Q: The target is DNA polymerase III subunit delta from Flavobacteriales: MSPVESLIKDIKNKNYKPIYFLAGDEPFFIDQVTDLLEESILPEEEKGFNQTIVYGQDVEIGQLIGMARQYPMGAEKAVVIVKEAQHLSRTIDQLEMYVNQVQESTVLIINYKGNSLDKRKKIYKVLNEKGYYHEFKKIYESEIPVWIEQKVAASQFKIEPKAKFLLTDYVGADLSRLNNELEKLFRLIISKKTSELVKITMFLS

The starting binder is a nanobody, numbered sequentially: EVQLVESGGGVVQPGGSLRLSCVASRIRFPPLLMAWYRQTPGNQRDWLATININGQTMYADSVKGRFTVSRDNAKNTVYLQMNSLRPEDTALYYCRDFLLDYWGQGTLVTVSS

Predicted structure:
């Protein structure tokens, strides 16, 4: 099971960590995990008062820590999502104080896109030791056919080698676009009640 | 830094009404989650009501049906409409930016005959 698949399984089983530090240069995986957490942790009626989405360029690290320490209102959990947190890179080390004394009722989700933490620094070591650090790297175009095959198999379909090749050539390494095209095909196949080999033959244009 | 200024307090008879205002300034984005509290001497601040950016509200049981919180995002202002006031509503009233933990200086409400 891939690291992304293992993380998604834990979230679907409602086994939440208090911090998800999602780093790296593949935003598709970072967004996939963030979207799942956003859907999983709080029922919709609790989100208006207990889910906060901010951008790294709009807050300072001390304000972020203060937000994370607040108790939820009429709920068991609060969720704080920091998008574009790479804009906090100059002060991110200060997060160490929060990592060492978390608010257990808060799930803090940090989207640290395009960057990774310096593995020599205490913040990385503390996050990694506690299992809060996850790094997602771009995959090479040569790895795309394997990724497609794994995605298709996880949805309980099969894909012909020719279709896998064509989709790779058509889209390349854009995982968001690949995912969207595959999901469209899965919906089409389900609507036609086909349970067998998937053929990607729609448009030759 | 964010600055919150309350206004609208005063002296009113039991059964009367007041409307409090809280203006936010020095902000980088509209306040996401604003709350009203009140405090009597020697006691901790009591939560009364909260309003989010979309206008959804929550109220303490002690004020449900009598107090209404609202907001005008164009003016970065939150209001507390207080109706059917009672002597026990006498307090110093504060607004708070809940997420950033900024407080105003308070505005005094006195309900007496």

A: All structures and binding effects here are predictions and may be mistaken.

Q: Is F98Y/Y102F deleterious to binding?

A: No, it is predicted to be advantageous and becomes the baseline. In CDR3, Tyr98 keeps phenylalanine's contact with target Met73, adds Gln70, and hydrogen-bonds to the Tyr71 backbone. Binder position 102 loses only a faint contact with target Gln63. The new hydroxyl may explain the gain, but neither substitution is tested alone.

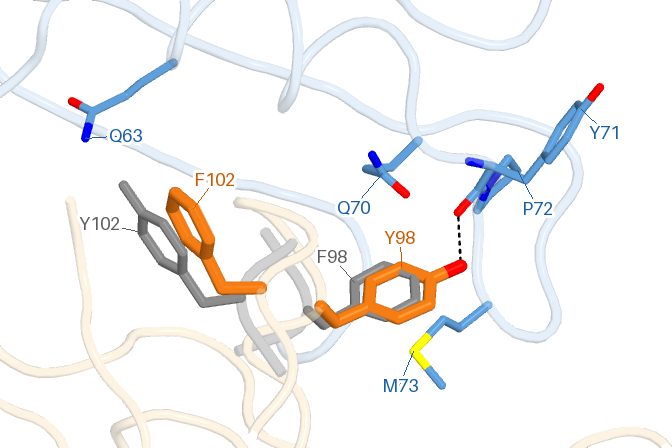
F98Y/Y102F near target Gln63, Gln70, Tyr71 and Met73, with old side chains gray, new ones orange and target residues blue. These views use one predicted model apiece and draw its polar contacts as dashes; only those that persist from model to model count as bonds in the text.

Q: What's the verdict on F29Y/Y98F/L99I?

A: Unfavourable, with far weaker predicted binding, so the baseline stays. Beforehand, binder Phe29 lies against target Asp58 and Val59, and binder Leu99 against target Thr52. Y98F removes the hydrogen-bonding hydroxyl, but with no reliable bound structure, the cause is uncertain.

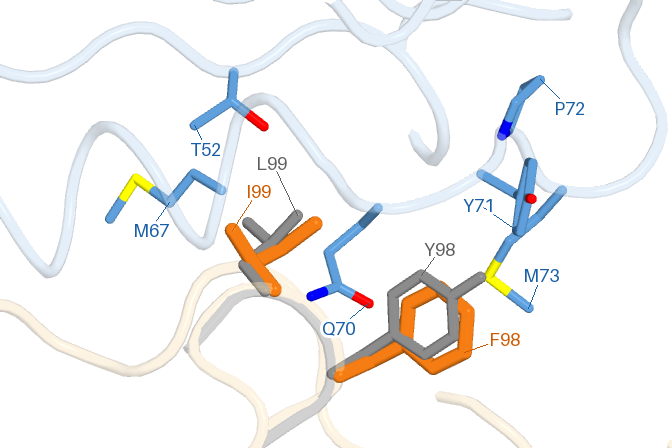
L99I and Y98F overlaid on the baseline pose, near target Thr52, Tyr71 and Met73.

Q: Is Q56Y/M58Y likely to make the binder stickier?

A: Yes, it is predicted to be stickier, and both substitutions carry forward. These CDR2 positions already touch target Phe49; Tyr56 adds target Gly48, and Tyr58 adds target Met73 and Gly74. Flat rings plausibly suit the exposed backbone at glycines. The binder also shifts, gaining contacts at target Val59, Glu60 and Gln63 while losing its Thr52 contact and hydrogen bonds to Gln70 and Tyr71.

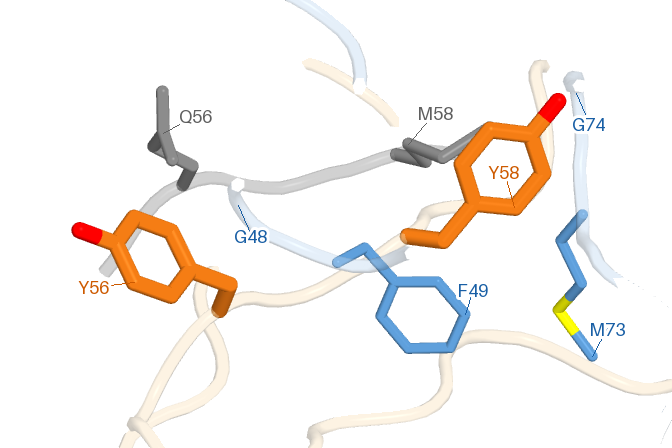
Q56Y/M58Y beside target Gly48, Phe49, Met73 and Gly74.

Q: Does L32V/N52D harm binding?

A: Yes, severely in the prediction, and it is dropped. Baseline Leu32 nestles against target Val59, Gln63 and Met67, while binder Asn52 hydrogen-bonds to the target's Gly48 and Phe49 backbone. No dependable pose emerges, but valine may be too short, and aspartate replaces a hydrogen-bond donor with a charge.

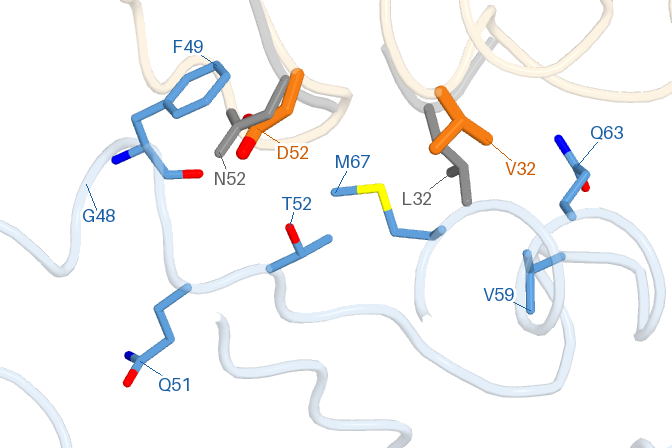
L32V/N52D overlaid on the baseline pose, near target Gly48, Phe49, Val59 and Met67.

Q: What's the verdict on T57V/L99I?

A: Favourable: predicted binding improves, making this the baseline. Binder Val57 only grazes target Phe49, as threonine does, and Ile99 meets the same target residues as leucine: Gly66, Met67 and Gln70. The contacts do not explain the gain.

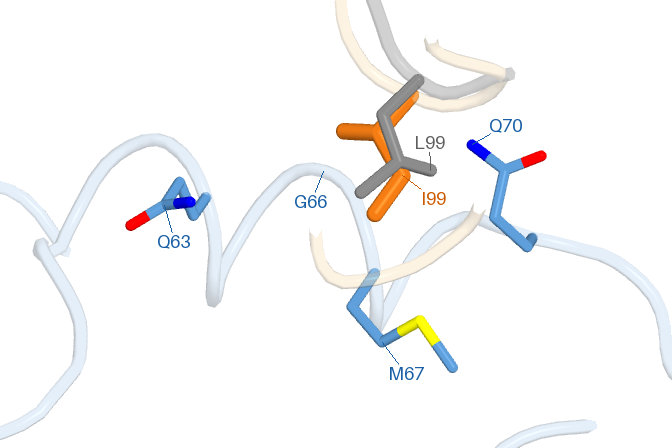
L99I beside target Gly66, Met67 and Gln70.

Q: Should L32H/L33I make the binder stickier?

A: No, it is expected to be far less sticky and is discarded. The baseline's two CDR1 leucines share target Met67, with Leu33 also reaching target Phe49. A polar histidine and an isoleucine branched near the backbone may fit this greasy patch poorly, though the design cannot be placed confidently.

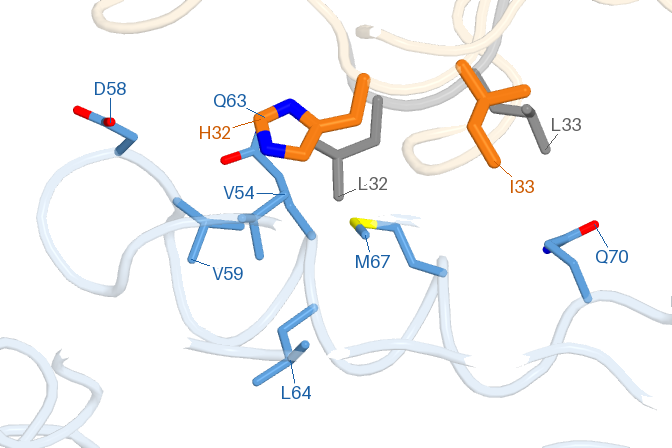
L32H/L33I near target Val59, Gln63 and Met67.

Q: Is N52T/Y56W deleterious?

A: Yes, computed binding weakens, so the baseline holds. Binder Thr52 still touches target Phe49 but lacks asparagine's backbone hydrogen bonds, a plausible cost. Binder Trp56 covers the same residues as tyrosine. Elsewhere, binder Leu33 loses target Phe49, and target Met73 trades binder Thr50 and Tyr98 for framework Trp47.

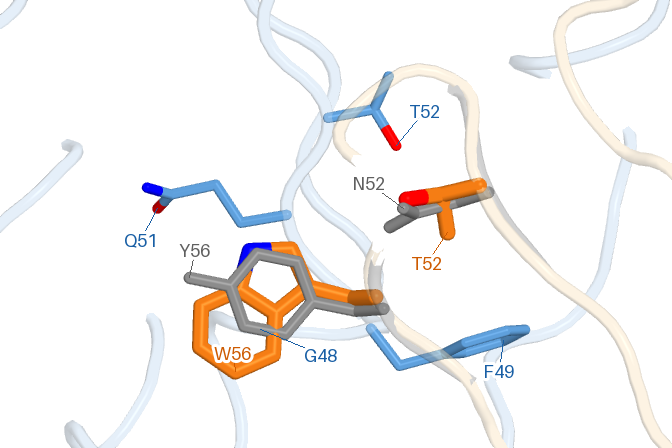
N52T/Y56W beside target Gly48 and Phe49.

Q: What's the verdict on F29W/Y98V?

A: Neutral. Predicted binding is about unchanged, and the baseline stays. Binder Trp29 gains a hydrogen bond to the target's Gln57 backbone but loses packing on Gln57 and Val59. Binder Val98 only brushes target Gln70 and leaves Met73, which binder Trp47 picks up. The backbone hydrogen bond from binder Pro30 to target Gln63 also goes. Gains and losses may cancel.

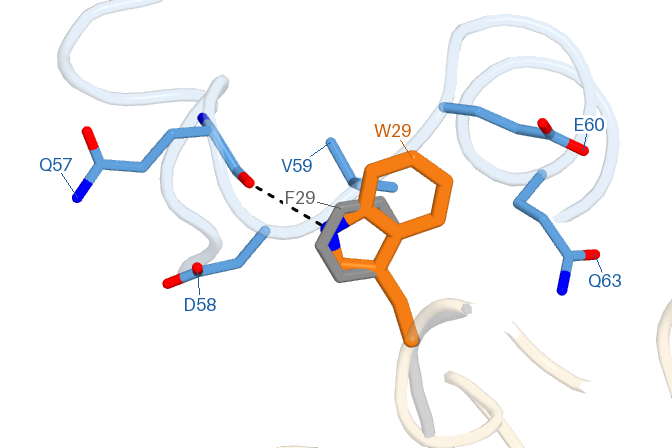
F29W beside target Gln57, Asp58, Val59 and Glu60.

Q: Is N54G/I99L likely to make it stickier?

A: No, it is modelled as far less sticky and is dropped. Binder Asn54 hydrogen-bonds to the target's Ile53 backbone, whereas glycine makes no lasting contact. Binder Leu99 keeps isoleucine's partners, but Tyr98 loses target Met73. The missing bond and a floppier CDR2 may both matter.

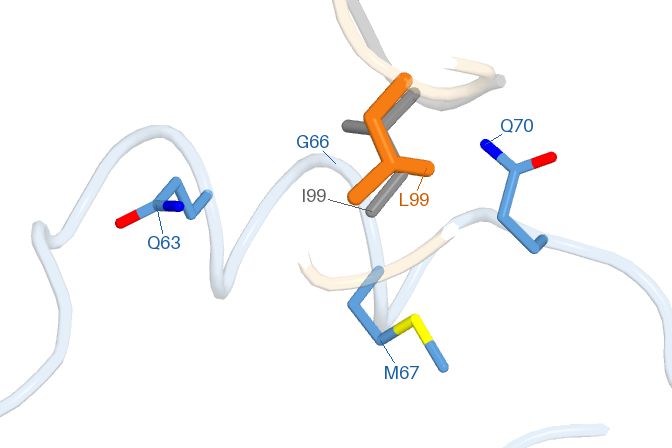
I99L beside target Gly66, Met67 and Gln70.

Q: Is N54L/Y58R/I99L deleterious to binding?

A: Yes, the predicted loss is large, and the baseline stands. Binder Leu54 also forfeits the bond to target Ile53. Binder Arg58 forms a salt bridge with target Glu46 and a hydrogen bond to the Met73 backbone, but loses tyrosine's packing on Met73 and Gly74. The pose shifts, moving binder Leu99 onto target Thr52 and loosening CDR1. Restored hydrogen bonds to target Gln70 and Tyr71 apparently cannot compensate.

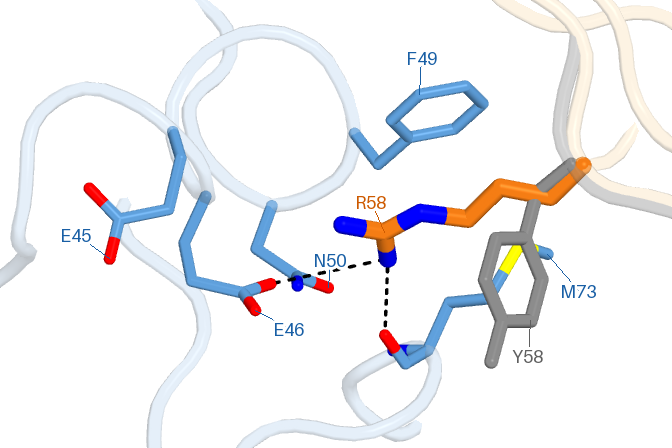
Y58R near target Glu46, Phe49 and Met73, with the baseline overlaid on the new pose.

Q: What's the verdict on F29Y/Y98P/L100V?

A: Favourable: computed binding improves, and this becomes the baseline. Binder Tyr29 keeps phenylalanine's packing along target Gln57 to Glu60 and adds a hydrogen bond to the Gln57 backbone. Binder Pro98 skims target Gln70, Trp47 takes over target Met73, and binder position 100 still has no stable contact. The extra bond or a stiffer CDR3 may help. Both F29Y and L99I also appear in the rejected F29Y/Y98F/L99I, so context seems to matter.

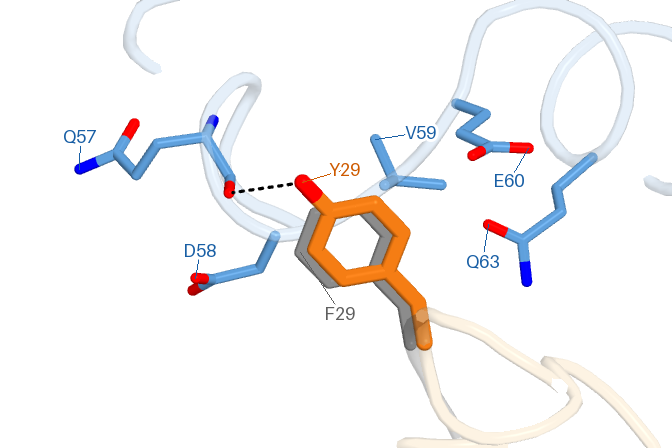
F29Y beside target Gln57, Asp58, Val59 and Glu60.

Q: Would Y56S/Y58W make the binder stickier?

A: No, it is predicted to be much less sticky and is set aside. Serine probably cannot cover target Gly48 and Phe49 as binder Tyr56 does, and tryptophan may crowd target Met73 and Gly74. There is no trustworthy pose to confirm either idea.

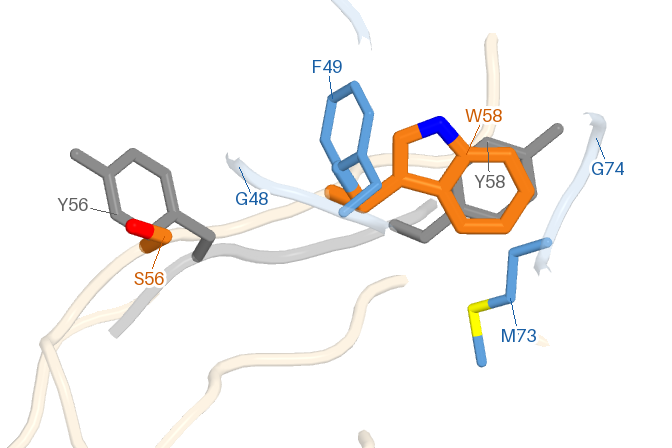
Y56S/Y58W near target Gly48, Phe49, Met73 and Gly74.

Q: Does I53L/I99F harm binding?

A: Yes, predicted binding falls sharply, so neither is kept. Binder Ile53 only skirts the target's Thr52 to Val54 strand, while binder Ile99 rests on target Gly66, Met67 and Gln70. A phenyl ring may be too bulky there, though the new contacts are unresolved.

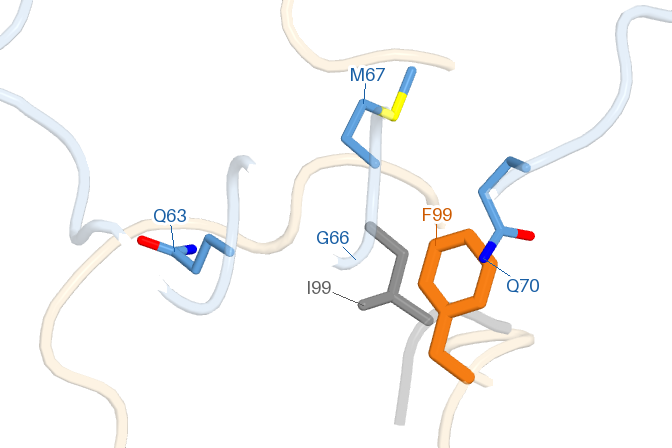
I99F overlaid on the baseline pose, near target Gly66, Met67 and Gln70.

Q: What's the verdict on P31N/T50R?

A: Unfavourable, with far weaker modelled binding and no change of baseline. Binder Pro31 hardly reaches target Gln63 but may shape CDR1. Binder Thr50 sits against target Phe49 and Met73, probably a poor home for a long, charged arginine. The design has no convincing placement.

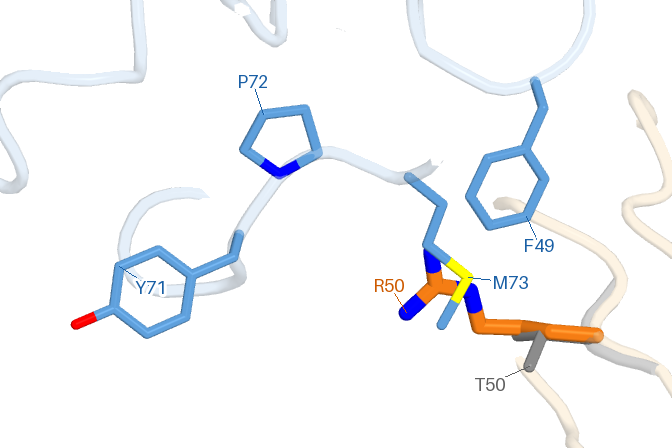
T50R overlaid on the baseline pose, near target Phe49 and Met73.

Q: Is Y29S/Y58D likely to make it stickier?

A: No, it is expected to be far less sticky and is dropped. Binder Ser29 loses the bond to target Gln57 and only grazes that loop. Binder Asp58 retains target Phe49 and Met73 but not Gly74, and binder Thr50 loses target Met73. Removing both rings and putting charge against nonpolar residues probably costs grip.

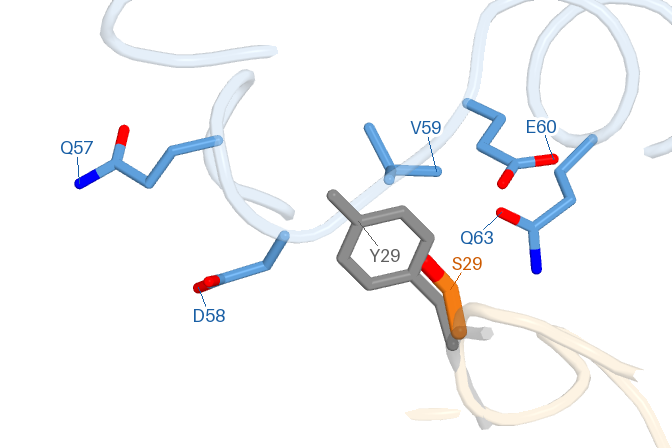
Y29S beside target Gln57, Asp58, Val59 and Glu60.

Q: Is Y29N/N52M deleterious?

A: Yes, strongly so in the prediction, and the baseline remains. No reliable complex emerges. Asparagine probably cannot span target Gln57 to Glu60 like binder Tyr29, and methionine lacks the amide with which binder Asn52 bonds to target Gly48 and Phe49.

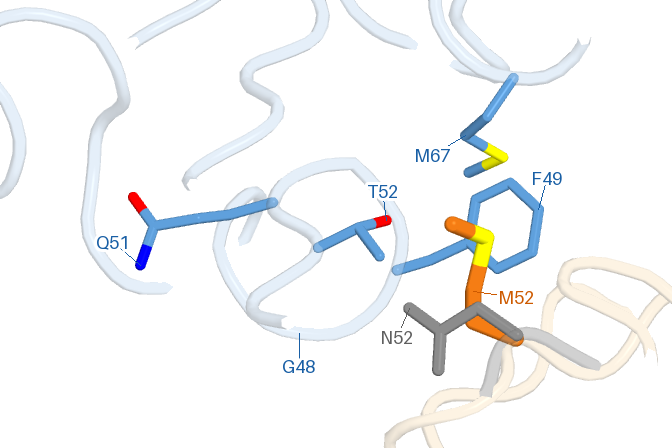
N52M overlaid on the baseline pose, near target Gly48 and Phe49.

Q: What's the verdict on N52D/Y58R?

A: Unfavourable: predicted binding is far weaker, so neither carries forward. Binder Asn52 and Tyr58 both lean on target Phe49. Two charges beside that ring may disrupt packing and backbone hydrogen bonds, though the bound arrangement is uncertain.

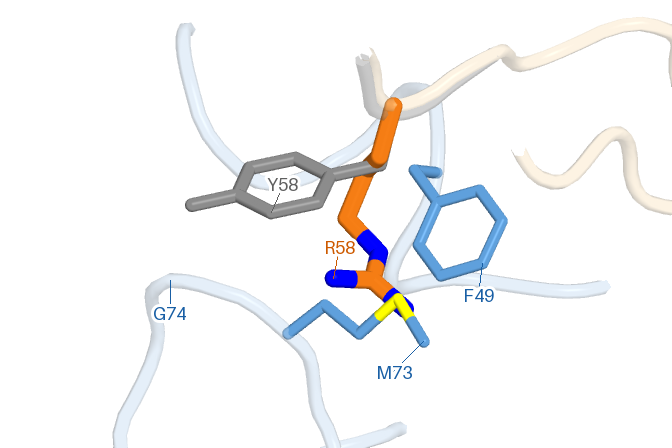
Y58R overlaid on the baseline pose, near target Phe49, Met73 and Gly74.

Q: Which design is best overall?

A: The one carrying F29Y/Q56Y/T57V/M58Y/F98P/L99I/L100V/Y102F, predicted to bind far better than the start, with a confidently modelled interface: EVQLVESGGGVVQPGGSLRLSCVASRIRYPPLLMAWYRQTPGNQRDWLATININGYVYYADSVKGRFTVSRDNAKNTVYLQMNSLRPEDTALYYCRDPIVDFWGQGTLVTVSS

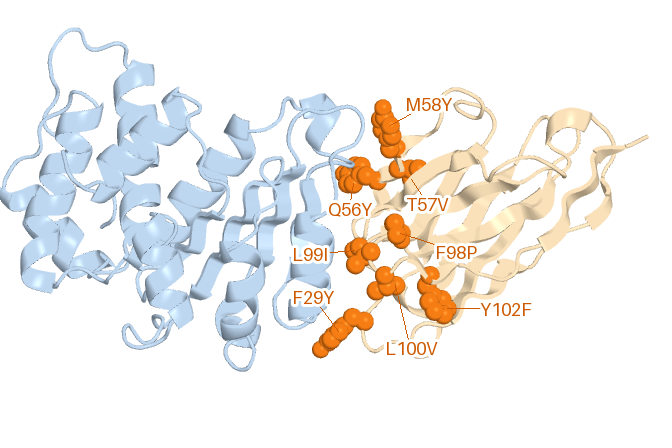
The final complex, with the target pale blue, the binder pale orange and side chains differing from the start as orange spheres.

Q: What does this target want from a binder?

A: The predictions favor uncharged packing around target Phe49 and Met73, supplied by binder Trp47, Tyr56, Tyr58 and a compact Thr50. They favor aliphatic side chains around target Met67, from binder Leu32, Leu33 and Ile99. Hydrogen bonds to the target backbone come from binder Asn52, Asn54 and Tyr29, whose ring also covers the target's Gln57 to Glu60 loop, while binder Pro30's backbone bonds to target Gln63. Binder position 98 can do without an aromatic ring.

They disfavor replacing those asparagines, swapping the tyrosines for small residues, adding charge near target Phe49, or reshaping the retained aliphatic side chains. Because every design changes several residues at once, these individual preferences remain inferences.